A tryptophan on one helix of the target, a transposase, lies between a leucine-rich patch and a group of charged side chains. A 79-residue helical minibinder is modelled across this site.

Target sequence: MDQDMVVLARVRLLSANRRVVRGAEGLWIYRLLTQVEPETYGSKLVYVLVETSASPLLRELPEQRAALLDEALEVARSLDTSNPYRAKMLARALAARRRQTTDDHPPQPQPQPRPSEERRQQTALVEEPDRHGVRDVVSG

Starting binder: QSLSDSDTRALKRFLLEFIIIGGEEVRKNIPVYARLFEKLFSGRPVTLTEEEIAVLRKAAKKLPAFERRVLDVLSRVSA

Backbone model:
């Protein structure tokens, strides 16, 4: 472990006039500090990874965006269950991953049978599968 | 040999993007990238070590938009 850089990262955090350092600077700082104190810095790393994944820089780079979100999920899942930010950061990373999936695979305009129906049910309670709210998606 | 202002600026632009999009390459070498970030943004004359040049050369190959410019800079500061 490079202790000189850990000390420098802590100094940069103390001199920053913000709760969270963002962007490329936040990423190198929190990646480094999370290796040493994961429960202290991991939630901030998740926050910055998710925020950065929405950057215009990644608009045309879906694989790189997915890699940031996969890292965020890995970090969030590694937080201890007693960590008060774990559930929130997991939820944030999962929501962002869902948005990316929609962006990378937008609903196709094509004729297809509509679920009105039937499937799943109708009904109210029944079948359905639809229960799943079915919805869709597909479309939708 | 220390970098010119123009070359420093070119590497700063590359590093700002590569820390974000460089993926596993950045994560597995985070201490080196952290040191590069600190050097390039320090405001002082920058000299690169052999390790830093090698890491940057490998990184530049992963970003075609920056590859020629970064490699030109590295050729000027390496033997």
């Amino acid at each position: 472990m490079d202790q000189d850089m850990v000390v420098l990262a802590r100094v940069r955090l103390l001199s920053a006039n913000r709760r969270v350092v963002r962007g490329a600077e936040g990423l190198w700082i929190y990646r480094l500090l999370t290796q040493v104190e994961p429960e202290t810095y991991g939630s901030k790393l998740v926050y910055v990874l998710v925020e950065t994944s929405a950057s215009p820089l990644l608009r045309e780079l879906p694989e790189q965006r997915a890699a940031l979100l996969d890292e965020a999920l890995e970090v969030a899942r590694s937080l201890d269950t007693s960590n008060p930010y774990r559930a929130k950061m997991l939820a944030r990373a999962l929501a962002a991953r869902r948005r990316q999936t929609t962006d990378d695979h937008p609903p196709q305009p094509q004729p297809q049978p509509r679920p009105s129906e039937e499937r799943r049910q109708q009904t109210a309670l029944v079948e359905e599968p639809d229960r799943h709210g079915v919805r869709d998606v597909v479309s939708g | 040999q220390s970098l010119s202002d123009s070359d420093t600026r070119a590497l700063k632009r590359f590093l700002l993007e590569f820390i974000i999009i460089g993926g596993e390459e950045v994560r597995k070498n985070i201490p080196v990238y952290a040191r590069l970030f600190e050097k390039l943004f320090s405001g002082r004359p920058v000299t690169l070590t052999e390790e830093e040049i090698a890491v940057l050369r490998k990184a530049a190959k992963k970003l075609p938009a920056f590859e020629r410019r970064v490699l030109d800079v590295l050729s000027r500061v390496s033997a």

The binder's first helix faces the target's leucines, and its second crosses the target's Trp28. Each mutant is compared with the parent sequence, the best design up to that point. All structures and effects come from computer prediction, and none has been confirmed by experiment.

## Ile20Arg and Ile30Ala

Binder Ile20, in the first helix, rests against target Ala24, Leu27, Thr52 and Leu57, while Ile30, in the second, touches target Trp28 and Arg31. Predicted affinity decreases sharply, and no reliable binding arrangement emerges. Placing a charge in a nonpolar patch and shortening a packing side chain could both be costly, but the pair cannot be separated.

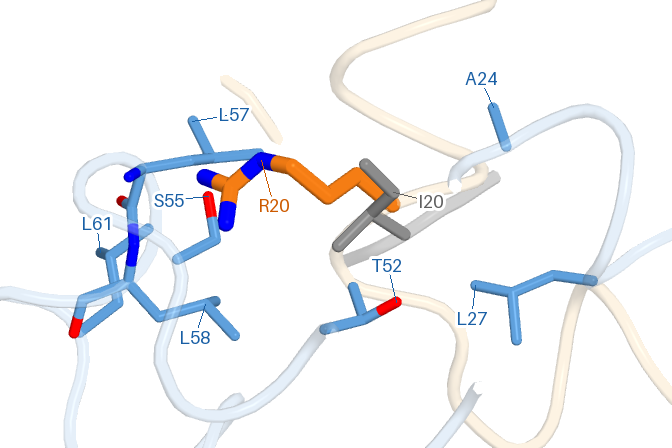
Ile20Arg is overlaid on the earlier pose near Ala24, Leu27, Thr52 and Leu57, with the old side chain gray, the new one orange and target residues blue. Here and below, any dashes link polar atoms that lie close in one sampled model; some don't hold up in repeat predictions, and the text doesn't count them.

## Ser75Asp

Ser75, in the binder's fourth helix, has no persistent contact with the target. The mutant underperforms in silico. Aspartate makes no steady contact either, so the interface offers no explanation.

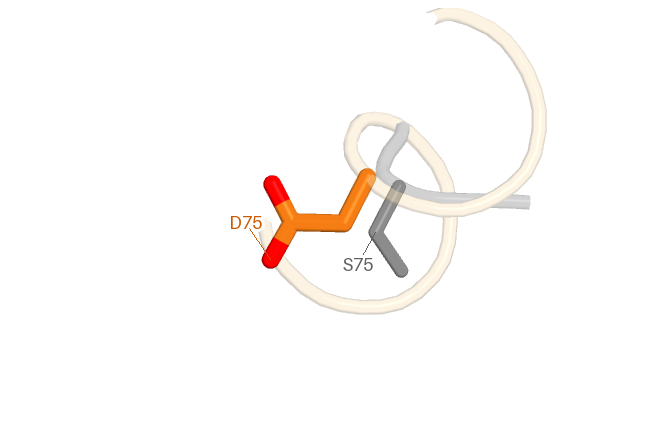
Ser75Asp is shown with no target residue near enough to draw.

## Ile20Phe

Binder Ile20, which contacts target Ala24, Leu27, Thr52 and Leu57, now changes alone. The mutation is predicted to be strongly deleterious, leaving the binder's placement uncertain. Phenylalanine is also nonpolar, so its size or shape is the likely problem.

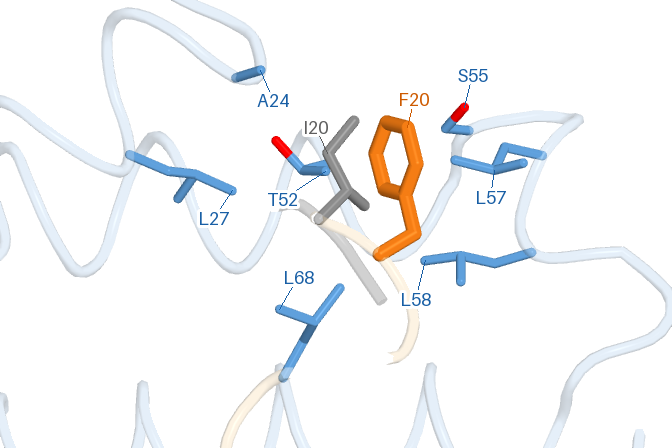
Ile20Phe is overlaid on the earlier pose among target Ala24, Leu27, Thr52 and Leu57.

## Glu17Leu and Phe37His

Glu17, in the binder's first helix, touches target Leu57, and Phe37, in the second, lies against target Ala24, Glu25 and Trp28. Predicted binding is improved, and this mutant becomes the parent sequence. Leu17 offers Leu57 a nonpolar partner in place of a carboxylate. His37 keeps a ring against Glu25 and Trp28 and adds a hydrogen bond to the tryptophan. Either change could contribute.

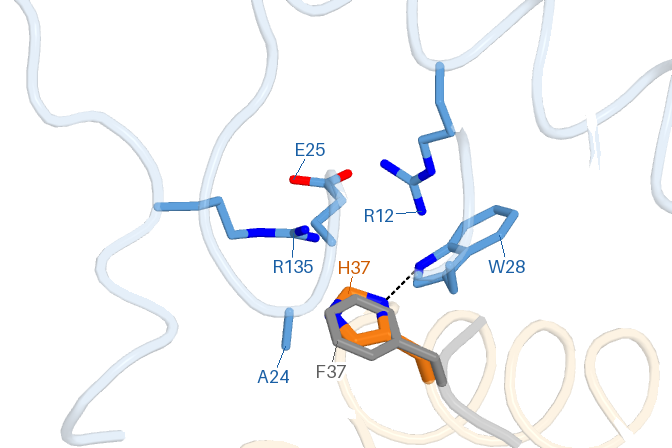
Phe37His is shown beside target Ala24, Glu25 and Trp28.

## Leu17Ile and Ala34Gln

Binder Leu17 contacts target Leu57, and Ala34, in the second helix, sits against target Trp28. The pair is predicted to be neutral and is not retained. The binder shifts, bringing Ile17 to target Leu58 and Leu61 and Gln34 to Arg12 and Trp28, while binder Ile30 loses target Arg31 and Leu32. Gains and losses may roughly cancel.

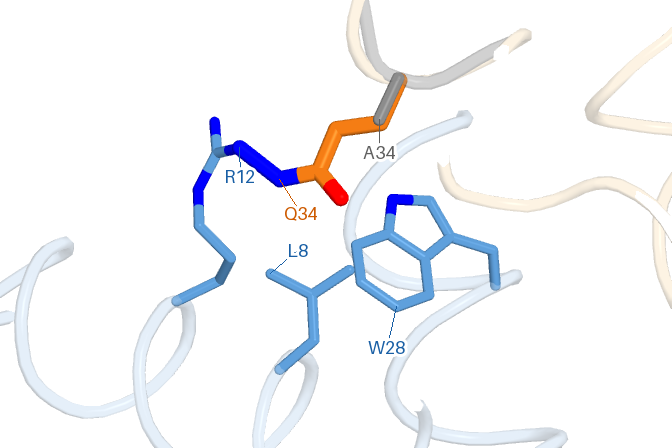
Ala34Gln is shown near target Leu8, Arg12 and Trp28, with the old binder overlaid on the new pose.

## Glu38Arg

Glu38, in the binder's second helix, forms a salt bridge with target Arg12 and touches Leu8. The mutant is inferior by the score. Arg38 lies close to Arg12 and the binder moves, suggesting that repulsion has replaced a useful attraction.

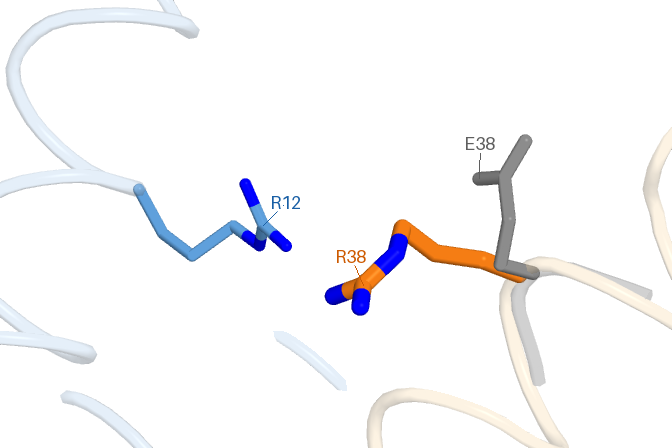
Glu38Arg is shown beside target Arg12, with the old binder overlaid on the new pose.

## Ile20Thr and Phe41Thr

In the current parent sequence, Ile20 contacts target Ala24, Leu27, Thr52 and Leu58, while Phe41, in the second helix, has no steady partner on the target. Predicted affinity increases, and both mutations are carried forward. Thr20 touches only Leu27, and Thr41 stays out of the interface. Binder Ile21 gains target Leu58, and Glu38 reaches Trp28 as His37 leaves it. Threonine keeps the branching of isoleucine next to the backbone, which may suit the site, but these contacts do not clearly explain the gain.

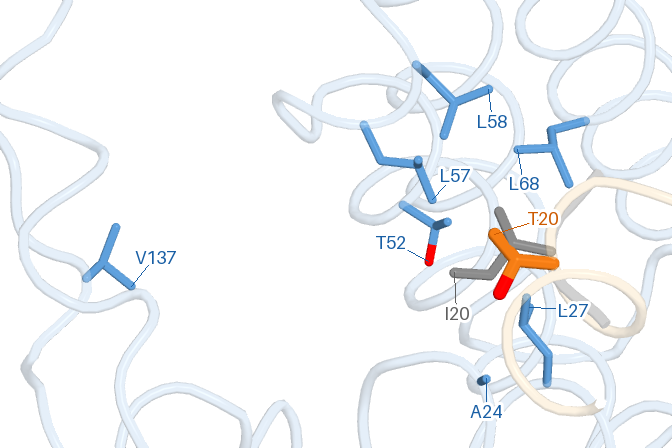
Ile20Thr is shown among target Ala24, Leu27, Thr52 and Leu58.

## Leu17Glu

Binder Leu17, the partner of target Leu57, reverts to its starting identity. Predicted binding is greatly reduced, and the complex has no dependable pose. This single reversion supports a role for Leu17 in the earlier gain, probably because a carboxylate is a poor match for a leucine surface.

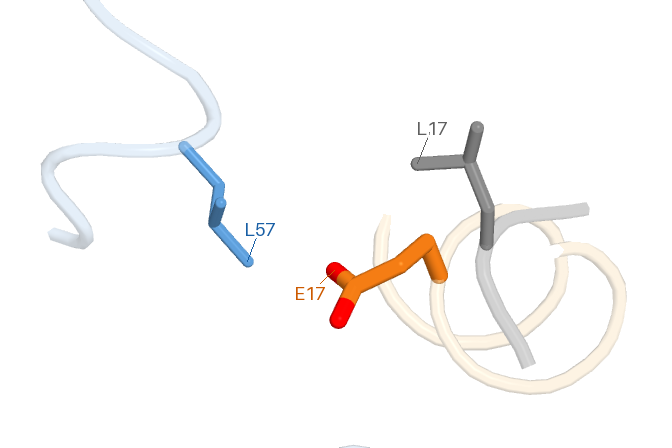
Leu17Glu is shown with target Leu57.

## Ile21Thr

Ile21, in the binder's first helix, lies against target Leu58, Leu61 and Gln64. The mutant underperforms in silico by a wide margin. Thr21 keeps only Gln64, and binder Leu17 loses target Leu57. The smaller, more polar side chain apparently cannot hold this end of the helix against the leucines.

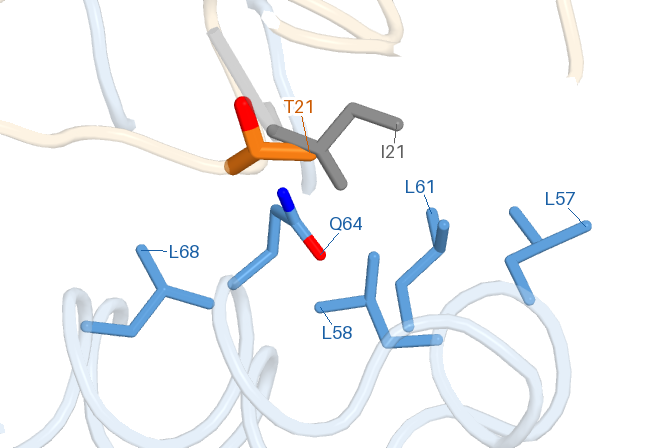
Ile21Thr is shown near target Leu58, Leu61 and Gln64.

## Ile21Phe

Binder Ile21, with the same contacts to target Leu58, Leu61 and Gln64, is replaced by an aromatic residue. Predicted affinity decreases steeply. Phe21 keeps Leu58 and Gln64 but trades Leu61 for Leu68, and binder Leu17 again separates from target Leu57. With both a smaller and a larger residue disfavored, this position seems to need a close aliphatic fit.

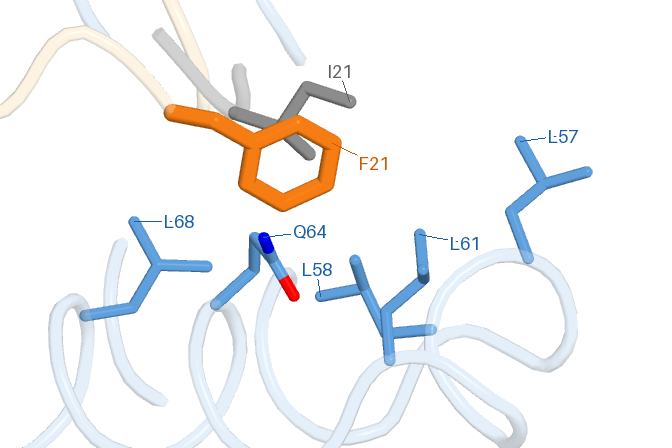
Ile21Phe is shown near target Leu58, Leu61, Gln64 and Leu68.

## Leu17Glu and Thr20Ile

Binder Leu17 and Thr20 touch target Leu57 and Leu27, respectively, and both revert here. Predicted binding is reduced. Glu17 stays at Leu57, while Ile20 contacts target Ala24, Thr52 and Leu57. The loss is milder than with Leu17Glu alone, so the extra nonpolar surface of isoleucine may partly compensate for the glutamate.

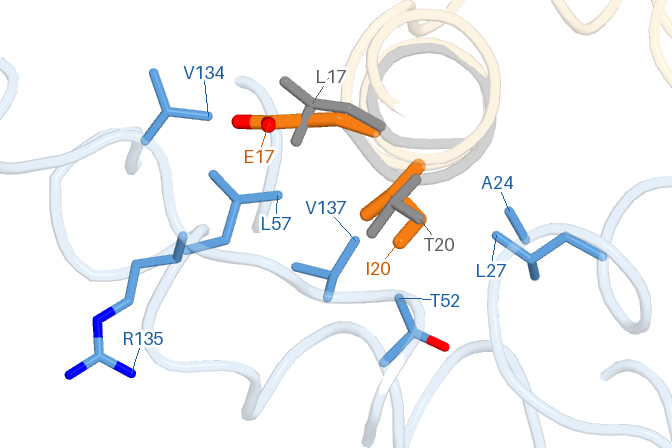
Thr20Ile and Leu17Glu are shown near target Ala24, Leu27, Thr52 and Leu57, with the old binder overlaid on the new pose.

## Thr20Leu

Binder Thr20 has one partner, target Leu27. By the score, the leucine mutant is far inferior, and its position on the target is unresolved. Leucine matches isoleucine in size but branches farther from the backbone. Shape therefore seems to matter here, since only isoleucine and threonine, both beta-branched, have been accommodated.

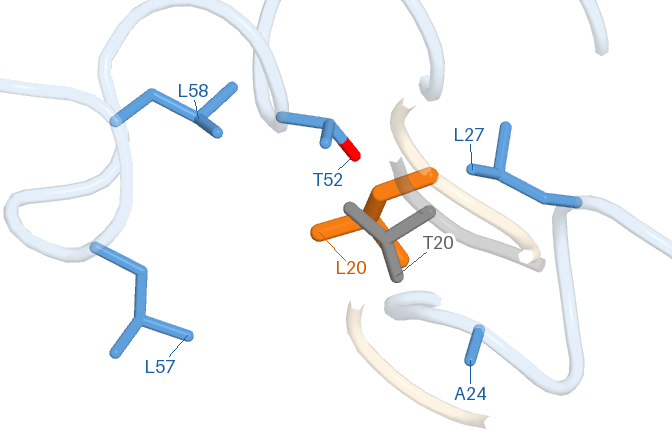
Thr20Leu is shown among target Ala24, Leu27, Thr52, Leu57 and Leu58.

## Leu17Glu and Glu38His

Binder Leu17 meets target Leu57, while Glu38 touches target Leu8 and Trp28 and pairs with Arg12. The combination is predicted to be highly deleterious. Glu17 remains at Leu57, and His38 keeps only Leu8, giving up the salt bridge. Because Leu17Glu causes a large loss by itself, the cost of the histidine is unknown.

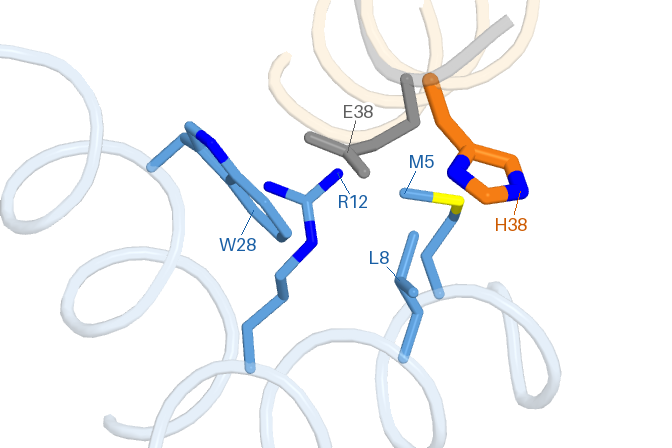
Glu38His is shown near target Leu8, Arg12 and Trp28.

## Ala34Gly

The methyl group of binder Ala34 rests on target Trp28. The glycine mutant outperforms the parent sequence in silico and replaces it. Gly34 only grazes target Met5 and Trp28, but binder His37 regains Glu25 and its hydrogen bond to Trp28. Binder Ile19 and Ile30 lose the tryptophan. Removing the methyl may let the helix settle in a way that favors His37, although the earlier neutral pair containing Gln34 suggests that small size is not essential.

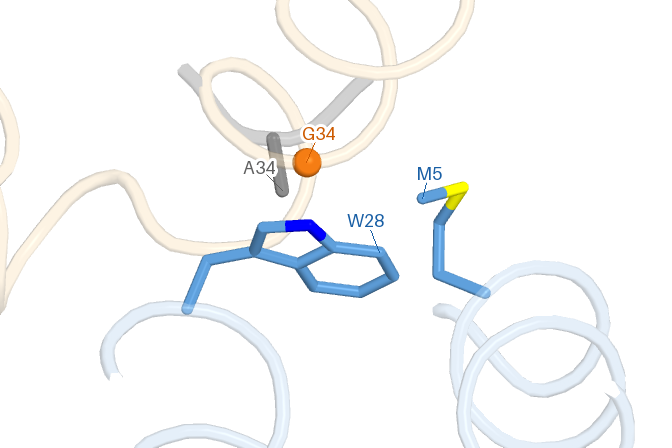
Ala34Gly is shown beside target Met5 and Trp28.

## Ile21Thr with Gly34 present

In the new parent sequence, Ile21 contacts target Leu61 and Gln64. Predicted binding is greatly reduced. Thr21 again holds only Gln64, and new contacts from binder Thr20 to target Leu58 and from Ile30 to Trp28 do not compensate. The repeated result points to the value of nonpolar packing at Leu61.

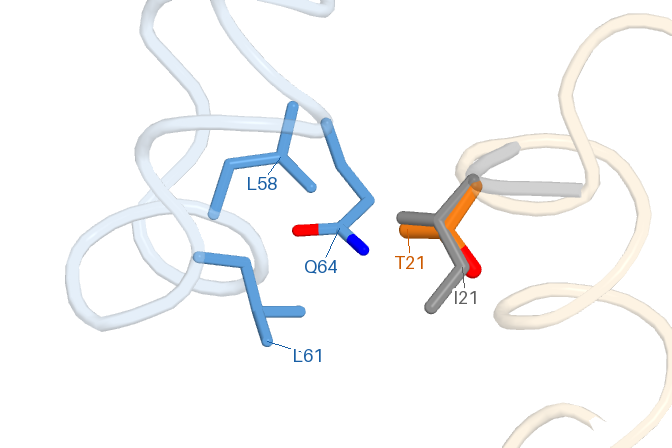
Ile21Thr is shown near target Leu58, Leu61 and Gln64.

## Arg27His and Ile30Met

Arg27, in the binder's second helix, forms a salt bridge with target Glu71 and lies against Arg31 despite their like charges. Binder Ile30 touches target Arg31 and Leu32. Predicted affinity decreases drastically, with no credible docking arrangement. Histidine is shorter and mostly uncharged, so it probably cannot sustain the salt bridge, but the more flexible methionine may share the blame.

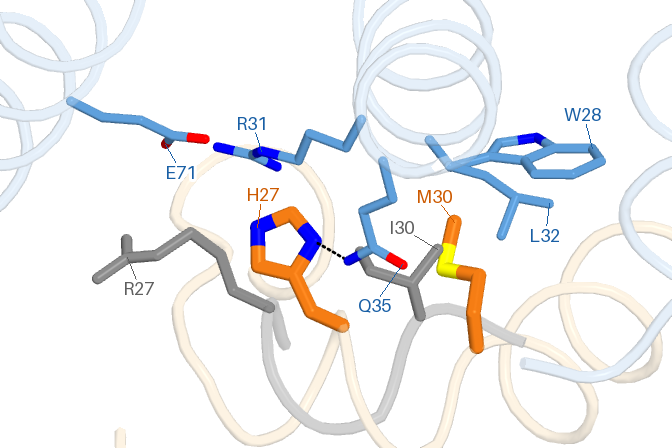
Ile30Met and Arg27His are shown near target Arg31, Leu32 and Glu71.

## Ala10Val and Thr20Ile

Ala10, in the binder's first helix, makes no lasting target contact, and Thr20 touches target Leu27. Predicted binding is essentially unchanged, so the parent sequence stands. Val10 remains outside the interface. Ile20 adds target Ala24, Thr52 and Leu58, while binder Leu17 loses Leu57. Broader packing at one position may be offset at the other, and threonine shows no clear advantage over isoleucine in this pairing.

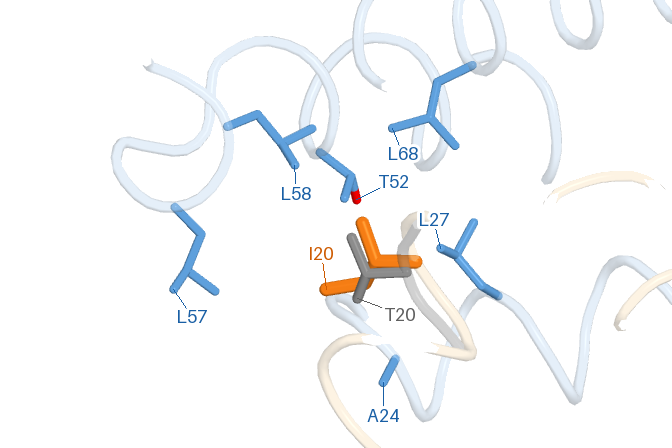
Thr20Ile is shown among target Ala24, Leu27, Thr52 and Leu58.

## The resulting design

The best design carries Glu17Leu, Ile20Thr, Ala34Gly, Phe37His and Phe41Thr. It far outperforms the starting binder in silico, and its interface is predicted with confidence.

Final binder: QSLSDSDTRALKRFLLLFITIGGEEVRKNIPVYGRLHEKLTSGRPVTLTEEEIAVLRKAAKKLPAFERRVLDVLSRVSA

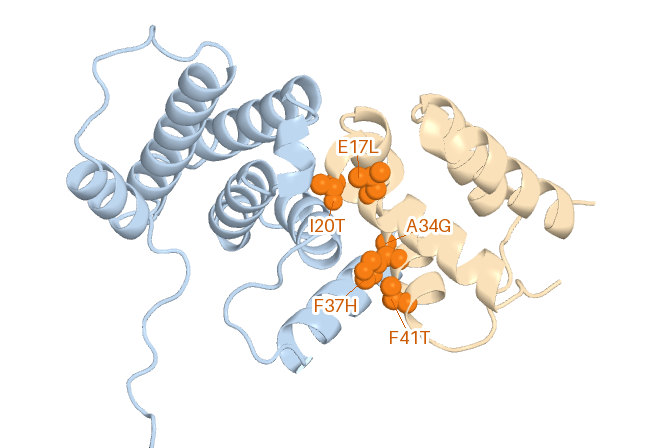
The final complex is shown with the target pale blue, the binder pale orange and the side chains that differ from the start as orange spheres.

## What the predictions favor

On the binder's first helix, the predictions favor closely fitting aliphatic residues against the target's leucines: leucine at position 17 for Leu57, and isoleucine at 21 for Leu61 and Gln64. Position 20, beside target Leu27, accepts beta-branched threonine or isoleucine. The residues to avoid are glutamate at 17, leucine or phenylalanine at 20, and threonine or phenylalanine at 21. Arginine at 20 also fares badly, though only tested in a pair.

On the second helix, they favor glycine over alanine at 34 and an acidic residue at 38 facing target Arg12, where arginine is disfavored. Histidine at 37 supplies a ring and a hydrogen bond to target Trp28, although its own contribution is not isolated. Binder Arg27, paired with target Glu71, and Ile30, against Arg31 and Leu32, appear worth keeping, on the evidence of double mutants alone. The backbone hydrogen bond from binder Ile19 to target Arg31 and the salt bridge from binder Arg35 to target Asp2 persist from the start but are untested. Away from the interface, serine is favored over aspartate at binder position 75, for reasons the contacts do not reveal.